Researcher: The target is a PASTA domain-containing protein from Nocardiaceae: MAGVVVAGAVSFGAAGVAQAGELIRVPNVTGMSVFGATERLSEAGFDNVIASSPDATGLVAGTTPRAGTLADEDTTVILLVPSD

The starting nanobody, numbered sequentially along its chain, is: QVQLQESGGGLVQAGGSLRLSCAASGRTSSIFAMGWFRQAPGTEREFVAAINTRTVRSYYADSVKGRFTISIDKAKNTVYLQMNSLKPEDTAVYYCAAAVRRGGIYYFSYWGQGTQVTVSS

Modeller: Every structure and binding change here is a computed prediction, not a measurement.

Researcher: Is my colleague right that leucine in place of the binder's Ile105, in CDR3, weakens predicted binding?

Modeller: Yes, the prediction agrees. Isoleucine touches the target's Val34, Phe35 and Thr38, while leucine misses Val34. Both are hydrophobic, so the position of the branch probably matters. The starting design remains the incumbent.

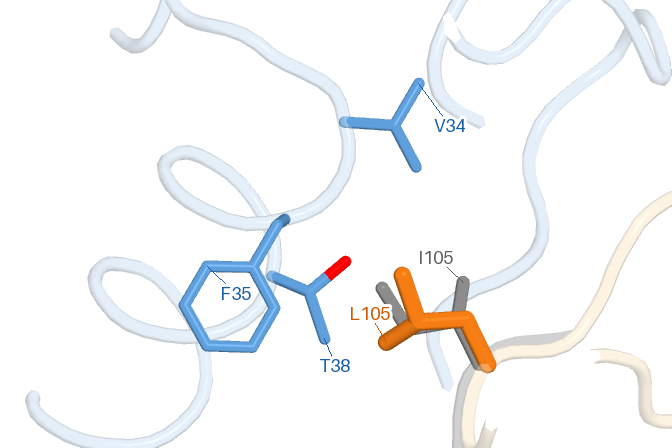
Leucine replacing Ile105 near the target's Val34, Phe35 and Thr38, with the old side chain gray, the new orange and target residues blue. Here and below, any dashes link polar atoms that lie close in one sampled model; the text follows the consensus of the predictions, so the two can differ.

Researcher: Any predicted benefit from isoleucine in place of Phe32, in CDR1?

Modeller: None, it's a large liability. Phenylalanine rests against the target's Ile50, and the variant has no reliable docked position. The ring may cover that residue better. The swap is dropped.

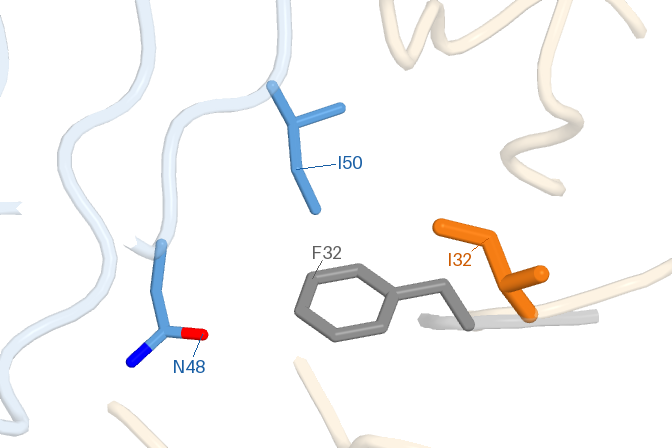
Isoleucine replacing Phe32, beside the target's Asn48 and Ile50.

Researcher: Does lysine in place of Tyr107, in CDR3, strengthen the modelled hold?

Modeller: No, predicted binding gets far weaker. Tyrosine spans the target's Val34, Ala51, Pro54, Asp55 and Ala56. With lysine the model cannot place the binder confidently, perhaps because a flexible, charged chain suits this mostly nonpolar patch poorly. Tyrosine stays.

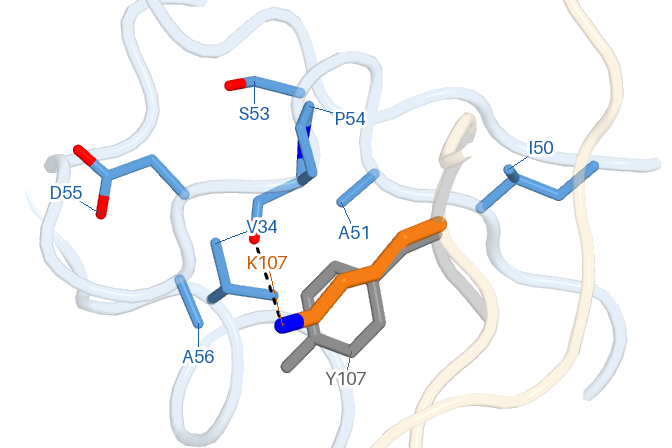
Lysine replacing Tyr107, near the target's Val34, Ala51, Pro54 and Asp55.

Researcher: Is glutamate in place of Asn52, in CDR2, an upgrade?

Modeller: Yes, a large predicted upgrade, and the new incumbent. Asparagine has no stable contact, whereas glutamate hydrogen-bonds to the target's Thr76, plausibly thanks to its longer reach. The binder's Tyr107 lets go of the target's Asp55, so that contact looks dispensable.

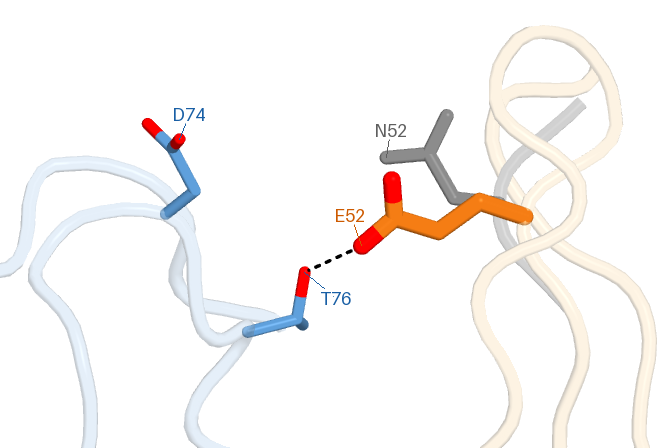
Glutamate replacing Asn52, near the target's Asp74 and Thr76.

Researcher: Would you expect histidine in place of Arg57 and phenylalanine in place of Tyr59, both in CDR2, to help?

Modeller: No, they should greatly hinder engagement. Histidine loses arginine's salt bridge to the target's Asp72 and its contact with Asp74. Phenylalanine touches the target's Thr76 and Ile78 but lacks the hydroxyl for hydrogen bonding to Thr76. Either loss could be responsible, and neither swap is kept.

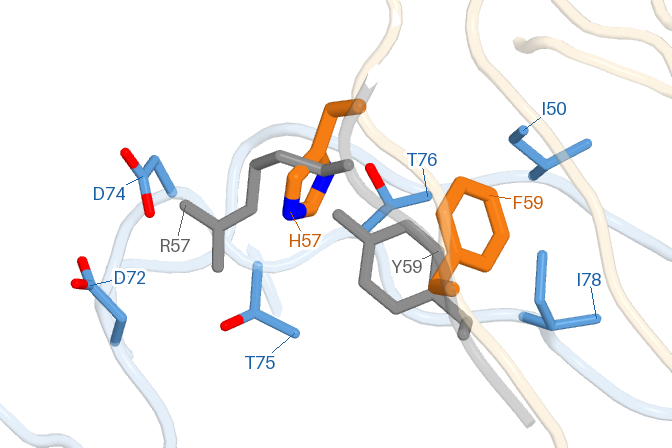
Histidine replacing Arg57 and phenylalanine replacing Tyr59, near the target's Asp72, Asp74, Thr76 and Ile78.

Researcher: Does serine in place of Thr55, in CDR2, reduce predicted affinity?

Modeller: No, it seems steady. Neither side chain makes lasting contact with the target, so the missing methyl probably matters little. The incumbent stands.

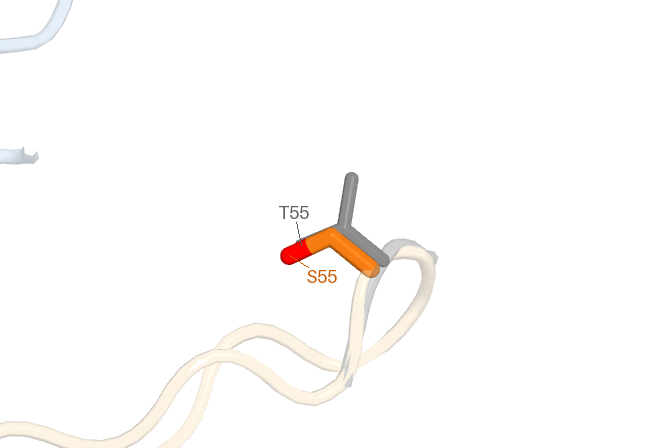
Serine replacing Thr55, with no target residue close enough to draw.

Researcher: My colleague expects poorer binding with isoleucine in place of Tyr107. Is that so?

Modeller: Yes, far poorer in the prediction. Of the target's Val34, Ala51 and Pro54, only Pro54 stays in contact, and the binder's Phe32 and Ile105 lose contacts too. Taken with lysine, this suggests the site needs a broad ring, so tyrosine remains.

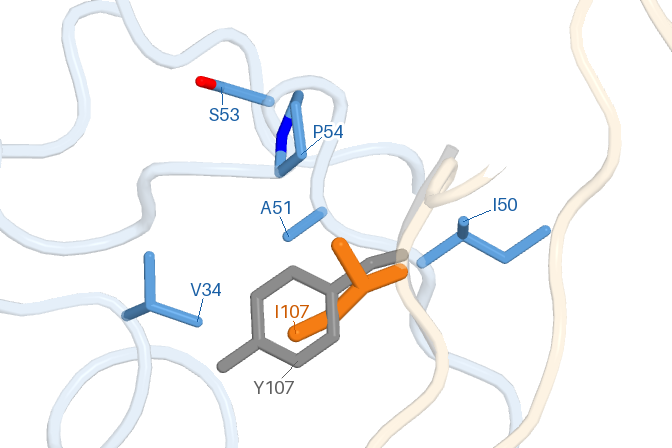
Isoleucine replacing Tyr107, near the target's Val34, Ala51 and Pro54.

Researcher: Any benefit from alanine in place of Arg57?

Modeller: None, it's a large predicted liability, and is discarded. Alanine has neither the charge nor the length to pair with the target's Asp72, and no dependable complex emerges. This time the loss traces to arginine alone.

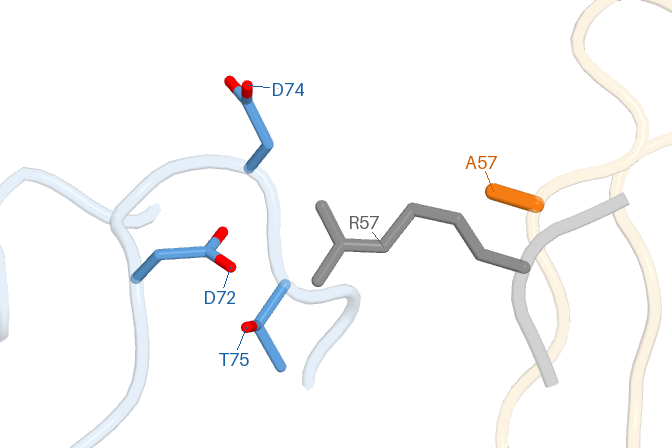
Alanine replacing Arg57, near the target's Asp72, Asp74 and Thr75.

Researcher: Do aspartate in place of Ser29, in CDR1, and threonine in place of Ser58, in CDR2, strengthen the hold?

Modeller: Yes, predicted binding strengthens, and both join the incumbent. Neither position steadily touches the target before or after, so direct contacts don't explain it, and I can't divide the credit. Elsewhere, the binder's Tyr59 trades the target's Thr75 and a Thr76 hydrogen bond for Ile78, while the binder's Tyr106 gains the target's Val49.

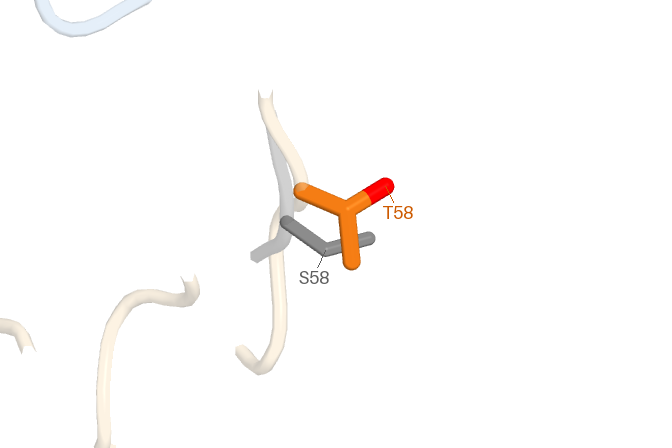
Threonine replacing Ser58, with no target residue near enough to show.

Researcher: Are arginine in place of Glu52 and tryptophan in place of Ile105 an upgrade?

Modeller: No, a large predicted downgrade, and both are dropped. The incumbent uses these positions to bond with the target's Thr76 and touch Phe35, while the variant's placement is uncertain. Reversed charge, added bulk or both could be the cause.

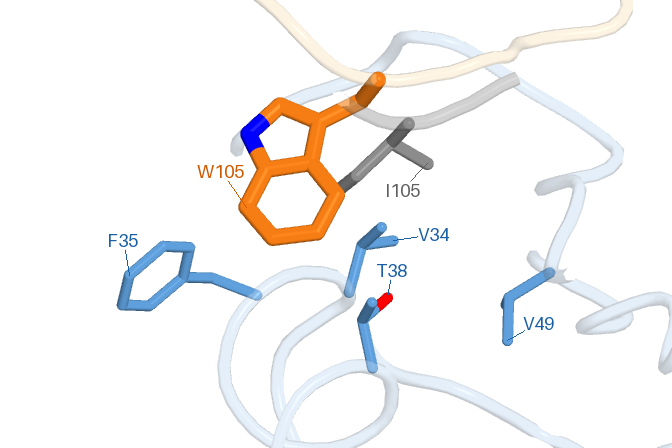
Tryptophan replacing Ile105, near the target's Val34, Phe35, Thr38 and Val49.

Researcher: Would you expect aspartate in place of Ala99, in CDR3, to help?

Modeller: No, it should hinder engagement badly. Alanine sits against the target's Ile50, and aspartate loses that contact, probably because a charge is unwelcome beside a hydrophobic side chain. A new hydrogen bond from the binder's Arg57 to the target's Asp74 backbone doesn't compensate. Alanine stays.

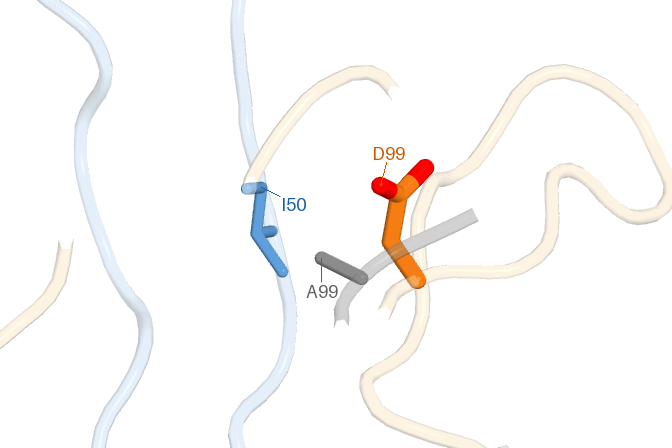
Aspartate replacing Ala99, beside the target's Ile50.

Researcher: Does arginine in place of Gly104, in CDR3, reduce affinity?

Modeller: No, predicted affinity increases, making this the incumbent. Glycine has no steady contact, but arginine forms a salt bridge with Glu39 on the target's helix. That seems to outweigh some reshuffling: the binder's Ile105 moves from the target's Phe35 to Val49, and its Tyr106 and Tyr107 give up packing against Val49 and Val34, respectively.

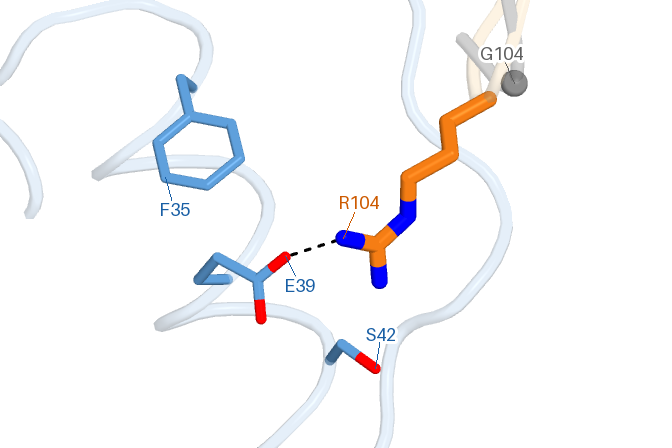
Arginine replacing Gly104, near the target's Phe35, Glu39 and Ser42.

Researcher: Is it true, as my colleague thinks, that restoring asparagine in place of Glu52 gives poorer predicted binding?

Modeller: Yes, much poorer. This position's hydrogen bond to the target's Thr76 disappears, and an extra one from the binder's Tyr59 doesn't make up for it. Glutamate apparently still matters alongside the later swaps, and it stays.

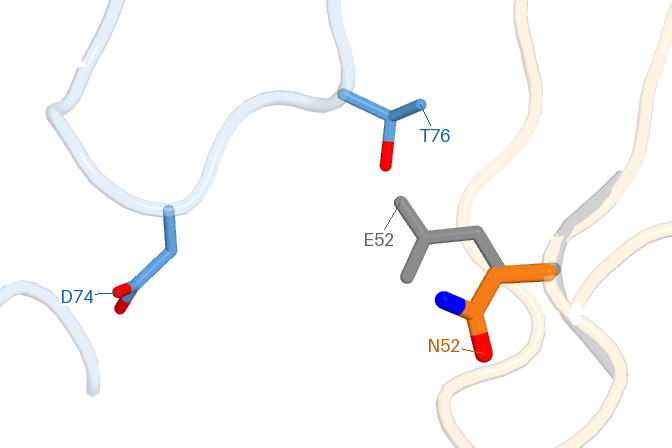
Asparagine replacing Glu52, near the target's Asp74 and Thr76.

Researcher: Any benefit from leucine in place of both Arg57 and CDR3's Phe108?

Modeller: None, the pair is a large predicted liability and is set aside. Arginine pairs with the target's Asp72, and phenylalanine covers its Ile50 and Ser52. The variant has no trustworthy pose. Losing arginine might suffice, so this says little about Leu108 alone.

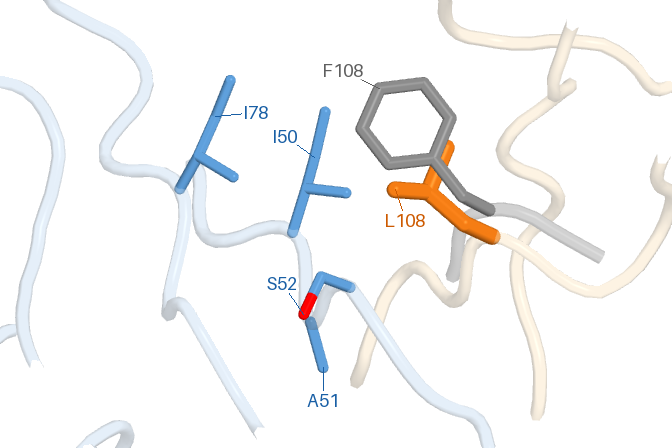
Leucine replacing Phe108, near the target's Ile50, Ala51, Ser52 and Ile78.

Researcher: Do isoleucine in place of Phe32 and glutamine in place of CDR3's Tyr106 strengthen the hold?

Modeller: No, predicted binding weakens, so the incumbent stands. Both still touch the target's Ile50, but position 32 loses Asn48, and position 106 keeps its backbone hydrogen bond to Ala51 while losing the one to Val49. The binder's Arg104 also loses its salt bridge. Ile32 can evidently be docked in this setting, but the two swaps' effects can't be separated.

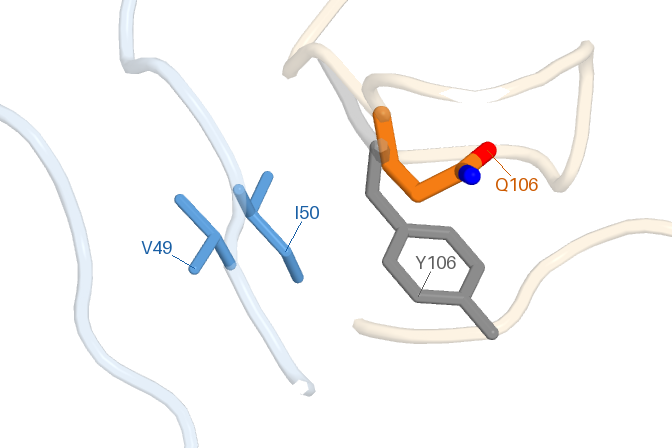
Glutamine replacing Tyr106, beside the target's Val49 and Ile50.

Researcher: Is isoleucine in place of Phe108 an upgrade?

Modeller: No, it's a large predicted downgrade, and phenylalanine stays. Isoleucine retains the packing on the target's Ile50 and Ser52 and the backbone hydrogen bond to Ala51, so the contacts don't explain the drop. A flat ring may simply fit more snugly.

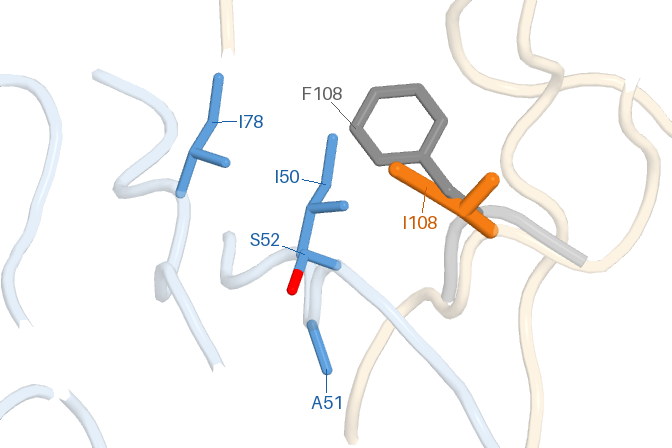
Isoleucine replacing Phe108, near the target's Ile50, Ala51, Ser52 and Ile78.

Researcher: Which design is best overall?

Modeller: The one carrying Asp29, Glu52, Thr58 and Arg104. It is predicted to bind far better than the start, with a confidently modelled interface: QVQLQESGGGLVQAGGSLRLSCAASGRTDSIFAMGWFRQAPGTEREFVAAIETRTVRTYYADSVKGRFTISIDKAKNTVYLQMNSLKPEDTAVYYCAAAVRRGRIYYFSYWGQGTQVTVSS

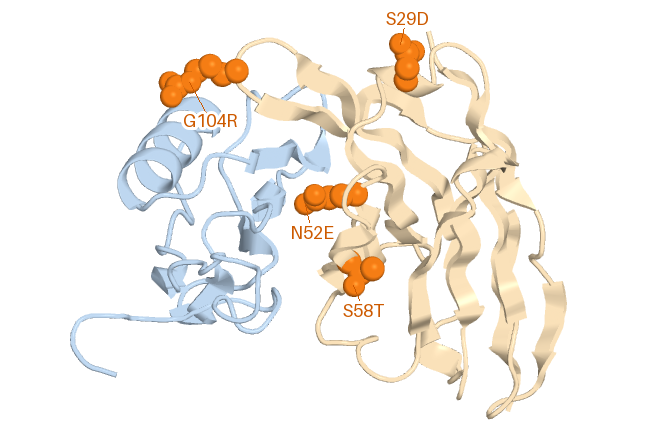
The final complex, with the target pale blue, the binder pale orange and the changed side chains as orange spheres.

Researcher: What does this target want from a binder?

Modeller: The predictions favor close cover of the target's strand around Ile50, using the binder's aromatic Phe32 and Phe108, small nonpolar Ala99, and backbone hydrogen bonds from positions 106 and 108. Nearby, they favor tyrosine at 107 against the target's Ala51 and Pro54, and isoleucine over leucine at 105.

Around that core, they favor long charged side chains: the binder's Arg57 for the target's Asp72, Glu52 for Thr76, and Arg104 for Glu39. The binder's Tyr59 and framework Phe37, Phe47 and Asp62 also make contact, though none was changed alone.

They disfavor trading the core's rings for aliphatic side chains, putting charge at 99 or 107, and giving up Arg57 or Glu52.